The target was an acyl carrier protein from unclassified Roseateles, possibly a single domain of it.

Target sequence: MTETSSTLREILAEAMGINTSGFGAHTLLLGVVPELDSMSVMEVVMALEQRFEIDLADDELDASVFVSFGSLERYLLRRLQMGNKAALA

Starting minibinder sequence: PRDEFVSLMARLTPRSVRLFKVFIRFYFLENRLPGMDYALSIIDEILEAGGDEKKRGEKINLLYNVLAGHGSKAVESSIEQAEKLLPAQ

Co-folded model of the target and the binder:
Amino acid sequence: MTETSSTLREILAEAMGINTSGFGAHTLLLGVVPELDSMSVMEVVMALEQRFEIDLADDELDASVFVSFGSLERYLLRRLQMGNKAALA
Amino acid sequence: PRDEFVSLMARLTPRSVRLFKVFIRFYFLENRLPGMDYALSIIDEILEAGGDEKKRGEKINLLYNVLAGHGSKAVESSIEQAEKLLPAQ
């Protein structure tokens, strides 16, 4: 349970208009949660960029990223690690 | 709807065009629309045109034709998303 996980749940809740407090690594998203569609995916992407101050406008952001809460969290953590390396270089 | 789409797309920053590409990817997957790779390649050409306003405008109009070929809902959804990607005030 990290601050990143809590922030991600808030972003998902806001974008989809649902309660995400019970979301964990195995919670399935795309194709399972009907509120997650192309428009709410974009709401999530833009909120992630704003809250975490990262750039997600690239070709690596595909449907596999949104399969589960765990997959989305791992993607976000990877992008945060990339951003930290760039800032330290 | 063409004029509205073209006007909105012309006003997007390169970063917002890349975010619009993400939206198009998920929209085509969500609706199982054929021709996703072609639509994405046109968006790449919009980015590659840069300051060449004539070429950029030609590619934006080509993208409109592709979206309109999928029906009025595809155009309407694209306009809505492009509007959200405009800079604030």
């Amino acid at each position: 349970m990290t601050e990143t996980s809590s922030t991600l749940r808030e972003i998902l809740a806001e974008a989809m208009g649902i309660n995400t407090s019970g979301f964990g690594a195995h919670t399935l998203l795309l194709g399972v949660v009907p509120e997650l569609d192309s428009m709410s995916v974009m709401e999530v992407v833009m909120a992630l960029e704003q809250r975490f101050e990262i750039d997600l406008a690239d070709d690596e952001l595909d449907a596999s990223v949104f399969v589960s809460f765990g997959s989305l969290e791992r993607y976000l953590l990877r992008r945060l690690q990339m951003g930290n390396k760039a800032a330290l270089a | 709807p063409r004029d509205e789409f073209v006007s909105l797309m012309a006003r997007l920053t390169p970063r917002s065009v890349r975010l619009f590409k993400v939206f198009i990817r998920f929209y085509f997957l969500e609706n199982r629309l054929p021709g996703m790779d072609y639509a994405l390649s046109i968006i790449d050409e919009i980015l590659e045109a840069g300051g060449d306003e004539k070429k950029r405008g030609e590619k934006i109009n080509l993208l409109y034709n592709v979206l309109a070929g999928h029906g009025s809902k595809a155009v309407e959804s694209s306009i809505e998303q492009a509007e959200k990607l405009l800079p604030a005030q």

All structures and binding effects described here were predicted by computation, and none was measured experimentally.

The first mutant of the binder was Arg18Tyr/Phe23His/Tyr27Ser, all in helix 2. Arg18 had packed against target Ala57 and hydrogen-bonded to its backbone, Phe23 had covered target Ser38, Met39 and Met42, and Tyr27 had touched target Ser38. Computed binding fell sharply. The mutant could not be placed reliably on the target, so neither its contacts nor each mutation's share of the loss could be established.

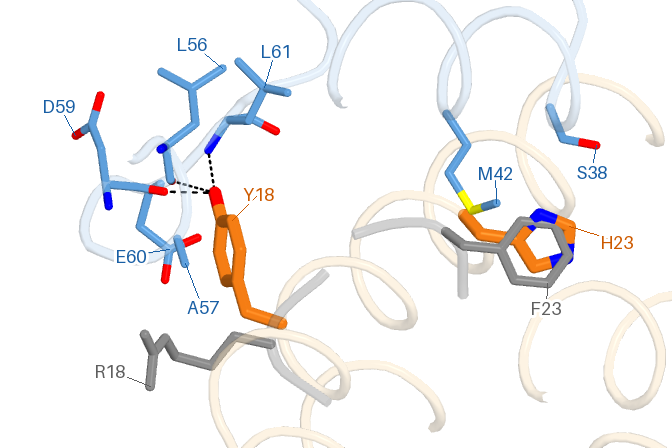
Arg18Tyr and Phe23His near target Ser38, Met42 and Ala57, with old side chains in gray, new ones in orange and target residues in blue. Dashes in these pictures mark polar contacts in a single prediction; some don't hold up in repeat predictions, and the text doesn't count them.

Arg18Trp/Leu19Asn/Gln81Leu again replaced the arginine beside target Ala57. Leu19 had rested on target Met42, Glu49 and Ala57, and Gln81, in helix 5, on target Met42. The modelled interaction became much weaker. Trp18 kept the backbone hydrogen bond and added packing on target Val45, Leu56 and Leu61, and Leu81 reached target Met39. However, Asn19 touched only Met42, and binder Lys21 lost its salt bridge to target Asp59. The added hydrophobic contact apparently could not offset the other changes.

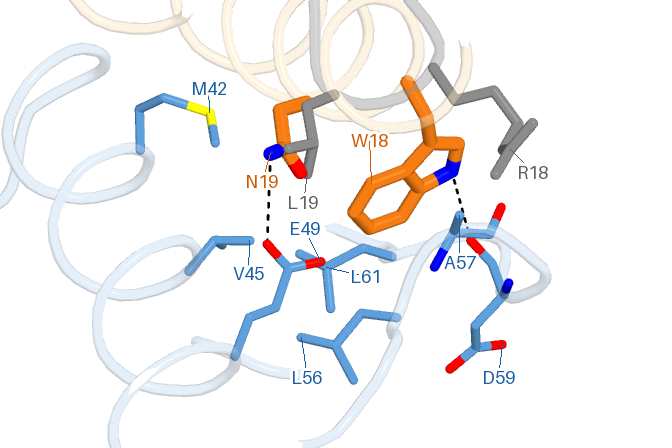
Arg18Trp and Leu19Asn among target Met42, Val45, Glu49, Ala57 and Leu61.

Glu30Ser shortened a helix 2 residue that hydrogen-bonded to target Ser38, including its backbone, while lying near the like charge of target Asp37. Computed binding went down. Ser30 only grazed Ser38, suggesting that the hydrogen bonds were worth more than relief from the repulsion.

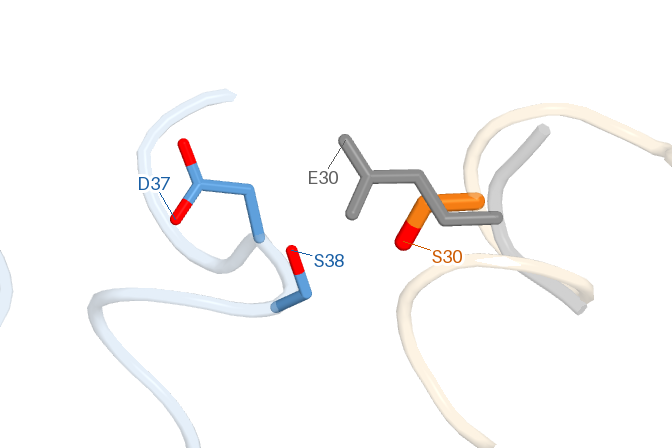
Glu30Ser beside target Asp37 and Ser38.

Phe26Leu replaced a helix 2 ring nestled among target Ser38, Val41, Asp62, Ala63 and Phe66. This weakened the modelled interaction. Leu26 retained only Val41 and Ala63, probably because leucine, though hydrophobic, could not span the site as the ring had.

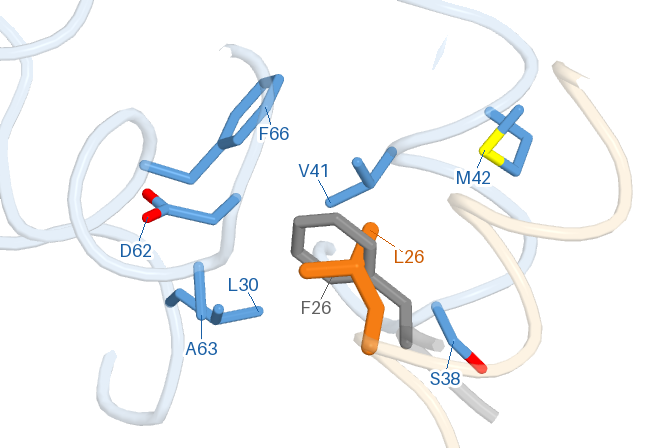
Phe26Leu with target Ser38, Val41, Asp62, Ala63 and Phe66.

Phe26Val put a smaller, branched side chain in place of the same ring, and computed binding dropped steeply. Val26 reached only target Ser38 and Val41, and binder Lys21 lost its salt bridge to target Asp59. The trend from phenylalanine through leucine to valine suggested that this site needed bulk.

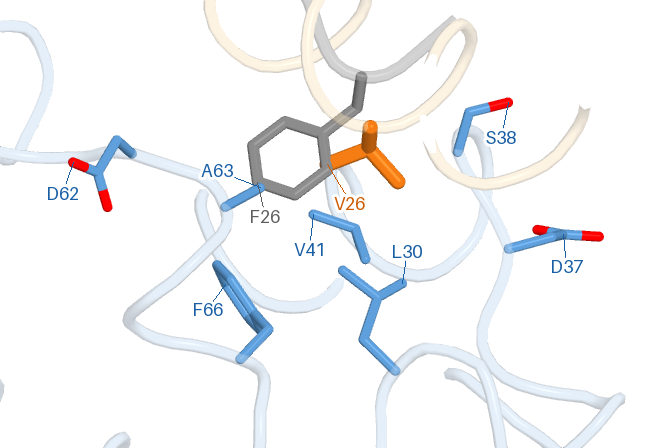
Phe26Val with target Ser38, Val41, Ala63 and Phe66.

Leu19Arg introduced a positive charge where leucine had packed on target Met42, Glu49 and Ala57. Computed binding went up. Arg19 formed a salt bridge with Glu49, while binder Arg15 gained a hydrogen bond to the backbone of target Ile54, Arg18 paired with target Asp55, and Val22 packed on target Ala57. A long cationic side chain seemed to suit this acidic edge of the hydrophobic patch. The mutant became the working design.

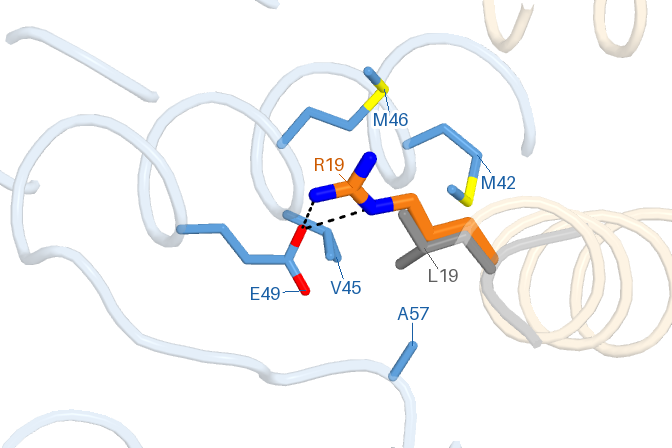
Leu19Arg near target Met42, Glu49 and Ala57.

Glu80Lys reversed the charge of a helix 5 residue lying against target Met39. The modelled interaction was far weaker than that of the working design. Lys80 still packed on Met39, but binder Arg15 lost its bonds to target Glu49 and Ile54, and Arg18 switched from target Asp55 to Asp58. The local contact did not explain these distant changes.

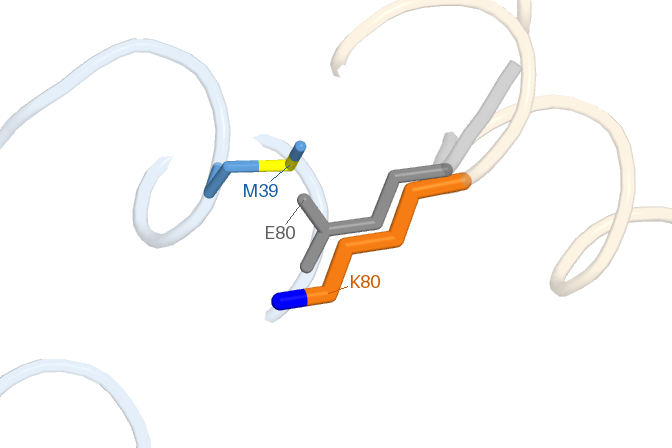
Glu80Lys beside target Met39.

Met36Glu altered a residue in binder helix 3 that had no persistent contact with the target. The modelled interaction grew stronger, and the mutation joined Leu19Arg in the working design. Glu36 made no lasting contact either, so the interface offered no explanation for the gain.

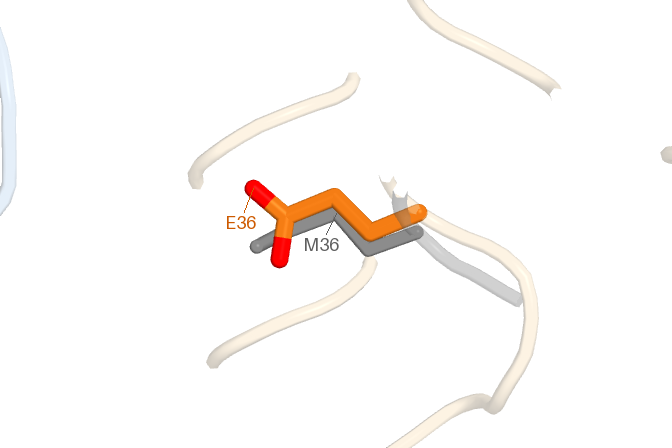
Met36Glu in the binder, with no target residue near enough to be drawn.

Arg19Lys/Asn65Asp/Pro87Ala exchanged the arginine paired with target Glu49, along with residues in helices 4 and 5 that lacked stable target contacts. Computed binding was essentially unchanged, and the mutations were not kept. Lys19 preserved the salt bridge and packed on target Ala57, while Asp65 and Ala87 stayed out of contact. Either positive side chain appeared able to serve at position 19, although the accompanying mutations blurred the comparison.

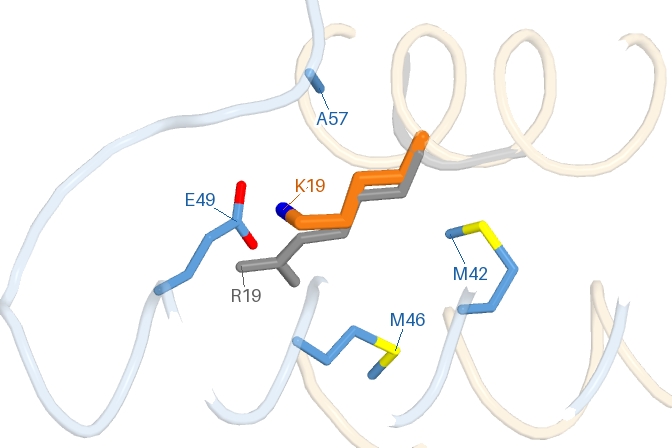
Arg19Lys near target Met42, Glu49 and Ala57.

Glu80Lys, at the contact with target Met39, was then made in the working design that carried Glu36. Computed binding went down by a wide margin. Lys80 scarcely reached Met39, binder Arg18 lost its hydrogen bond to the backbone of target Ala57, and Arg25 lost a salt bridge to target Asp59. Lysine here had now disturbed distant contacts in both backgrounds, perhaps by shifting how the binder sat.

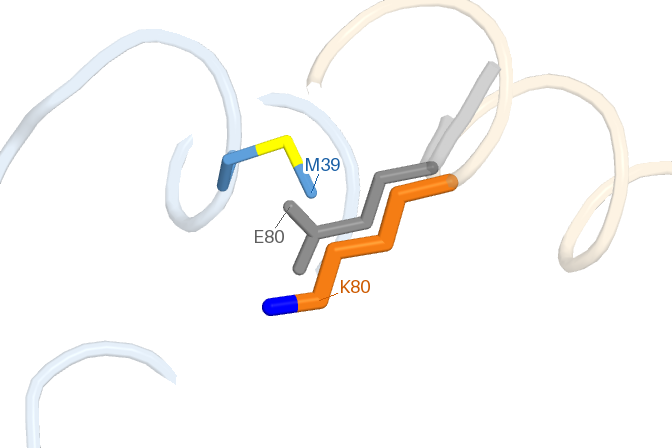
Glu80Lys and the neighboring target residue Met39.

Lys21Pro replaced the helix 2 lysine that paired with target Asp59. The modelled interaction weakened greatly. Pro21 made no stable contact, and although binder Arg25 found target Glu60, Arg15 lost its bonds to target Glu49 and Ile54, and Arg18 its bridge to target Asp55. Besides removing a charge, proline, which lacks a backbone NH, probably distorted the main binding helix.

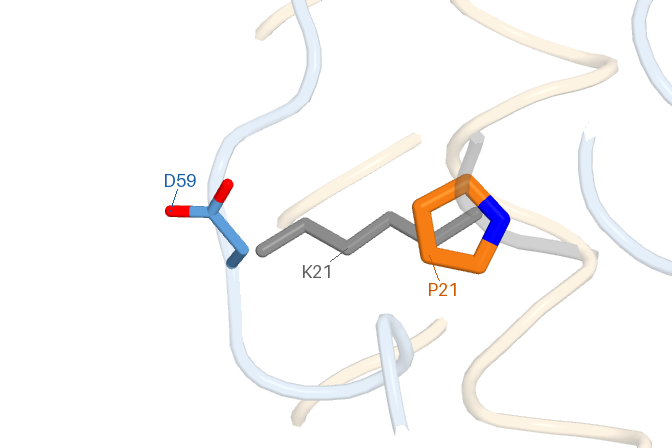
Lys21Pro beside target Asp59.

Arg19Leu restored the original leucine in place of the arginine paired with target Glu49. Computed binding decreased. Leu19 again packed on target Met42, Glu49 and Ala57 but could form no salt bridge, supporting the inference that charge mattered more here than hydrophobic packing.

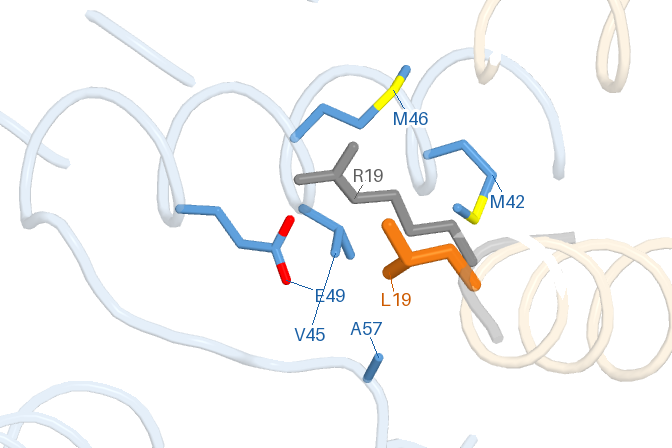
Arg19Leu with target Met42, Glu49 and Ala57.

Arg19Leu/Tyr27Lys/Gln81Met combined that reversion with changes to Tyr27, which touched target Ser38, and Gln81, which now lay on target Met39 and Met42. The modelled interaction came out weaker. Lys27 and Met81 kept those partners, but Leu19 touched only target Met42 and Ala57, and binder Arg15 lost its hydrogen bond to target Ile54. Losing the salt bridge at position 19 could have accounted for the decline, leaving the other mutations' effects unresolved.

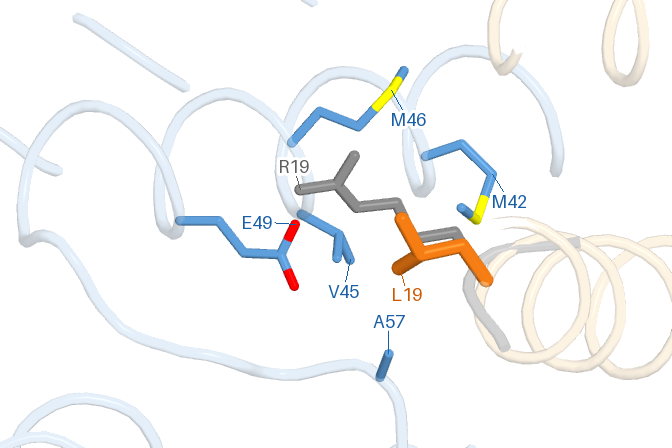
Arg19Leu near target Met42, Met46, Glu49 and Ala57.

Val22Ile added a methyl group to a helix 2 residue seated against target Met42 and Leu61. A large drop in computed binding followed. Ile22 touched only Met42, and binder Lys21 and Arg25 both lost their salt bridges to target Asp59. The site was probably too tight for isoleucine, which may have pushed the target's acidic loop away.

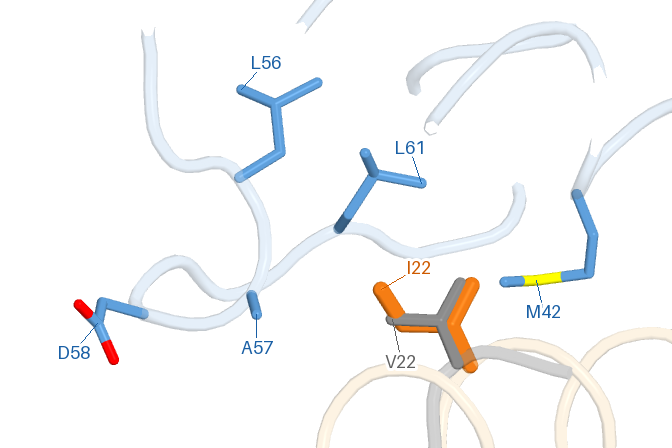
Val22Ile among target Met42, Ala57, Asp58 and Leu61.

Phe23Tyr/Tyr27Arg/Glu80Val changed the ring covering target Ser38, Met39 and Met42, the tyrosine on target Ser38 and the glutamate on target Met39. The modelled interaction got considerably weaker. Tyr23 and Val80 kept their partners, whereas Arg27 hardly met Ser38 and binder Arg15 lost its hydrogen bond to target Ile54. A hydroxyl may have been costly to bury against the methionines, but no single mutation could be blamed.

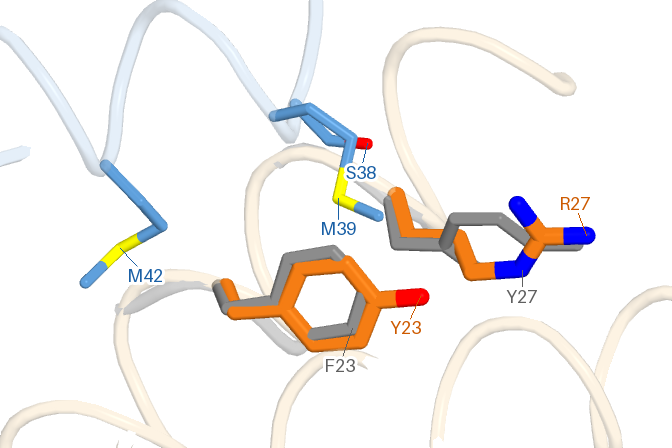
Phe23Tyr and Tyr27Arg beside target Ser38, Met39 and Met42.

Glu30Asn substituted a shorter, neutral amide for the glutamate that lay against target Asp37 and hydrogen-bonded to target Ser38. Computed binding went far down. Asn30 touched Asp37 but made no bonds to Ser38, and binder Arg15 and Arg18 lost their bridges to target Glu49 and Asp55, respectively. Like serine, asparagine probably lacked the reach and charge to engage Ser38 at the start of its helix.

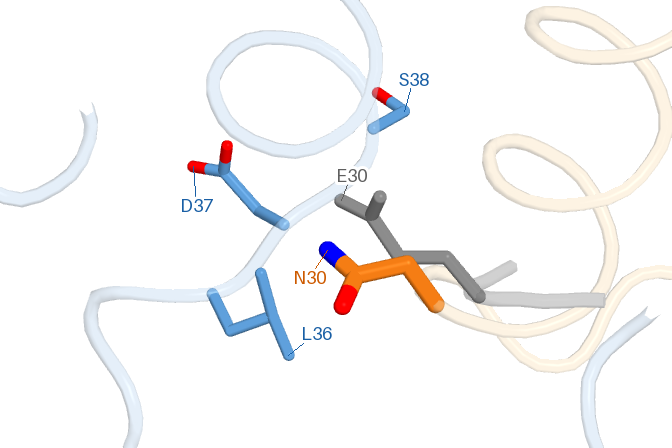
Glu30Asn beside target Asp37 and Ser38.

Arg15Tyr/Tyr27Thr/Glu80Ser replaced the helix 2 arginine that bridged target Glu49 and Asp55 and bonded to the backbone of target Ile54, along with the residues touching target Ser38 and Met39. The modelled interaction was much weaker. Tyr15 merely brushed Glu49 and Ser80 lost steady contact, although Thr27 hydrogen-bonded to Ser38 and binder Arg19 picked up Asp55. Loss of the Arg15 network was a plausible cause, but it was not tested alone.

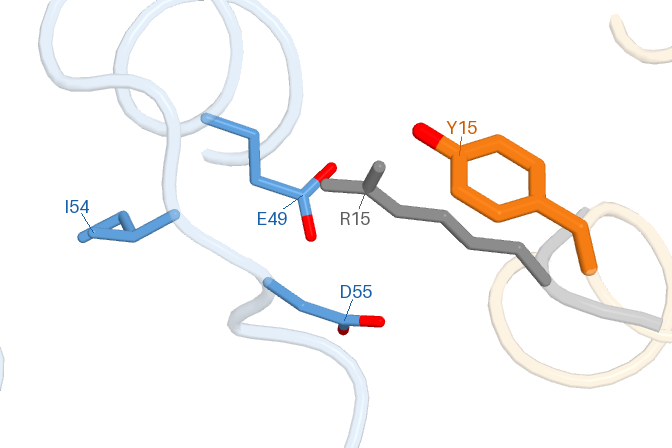
Arg15Tyr near target Glu49, Ile54 and Asp55.

Ser72Pro/Gln81Met/Pro87Ala lay entirely in helix 5, where Gln81 packed on target Met39 and Met42 and the other positions had no lasting target contact. Computed binding rose, and all three mutations entered the working design. Met81 kept the same partners, while Pro72 and Ala87 stayed clear of the target. Binder Arg19 gained packing on target Met46, and Lys84 traded its salt bridge with target Glu43 for packing on Met39. Methionine may have suited the nonpolar patch, and the proline changes may have adjusted the helix, but their contributions were not separated.

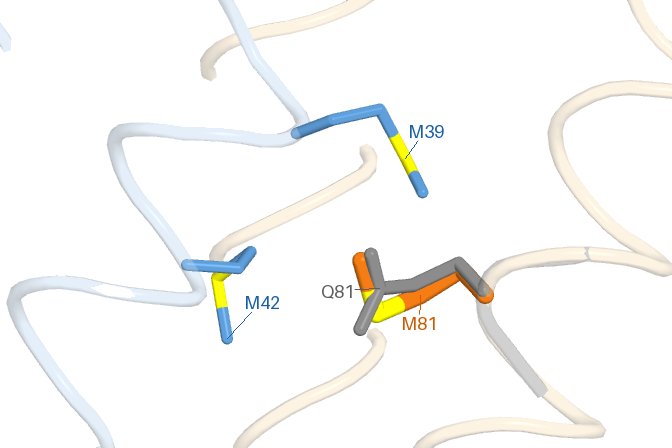
Gln81Met against target Met39 and Met42.

The best design overall carried Leu19Arg/Met36Glu/Ser72Pro/Gln81Met/Pro87Ala. Its interface was predicted with confidence, and its computed binding was far above that of the starting design.

Final sequence: PRDEFVSLMARLTPRSVRRFKVFIRFYFLENRLPGEDYALSIIDEILEAGGDEKKRGEKINLLYNVLAGHGPKAVESSIEMAEKLLAAQ

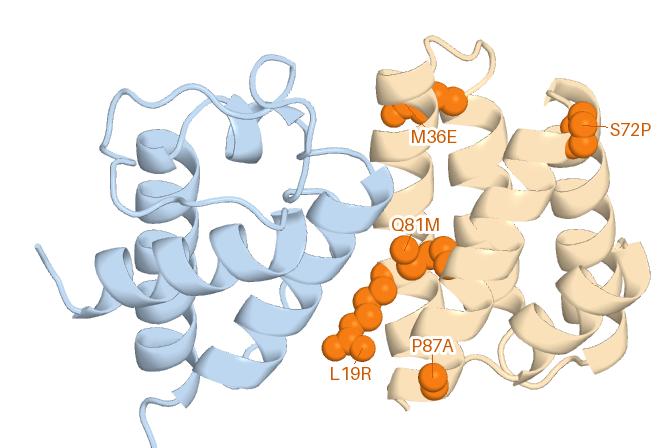
The final complex, with the target in pale blue, the binder in pale orange and side chains that differ from the start as orange spheres.

Overall, the predictions favored a binder helix with a closely fitted hydrophobic center flanked by charged residues. The center called for a large ring at binder position 26, against target Val41, Ala63 and Phe66, and a compact valine at 22, against target Met42 and Leu61. Phe23 and Met81 covered target Met39 and Met42, though neither was tested in isolation. Along the acidic edge, the favored design paired binder Arg15, Arg18 and Arg19 with target Glu49 and Asp55, and binder Lys21 and Arg25 with target Asp59, with the clearest evidence for positive charge at 19. At the other end, glutamate at binder position 30 was preferred for its hydrogen bonds to target Ser38, despite the nearby Asp37. The predictions argued against shrinking binder residues 26 or 30, enlarging 22, putting proline at 21, or placing lysine at 80, even on so acidic a target.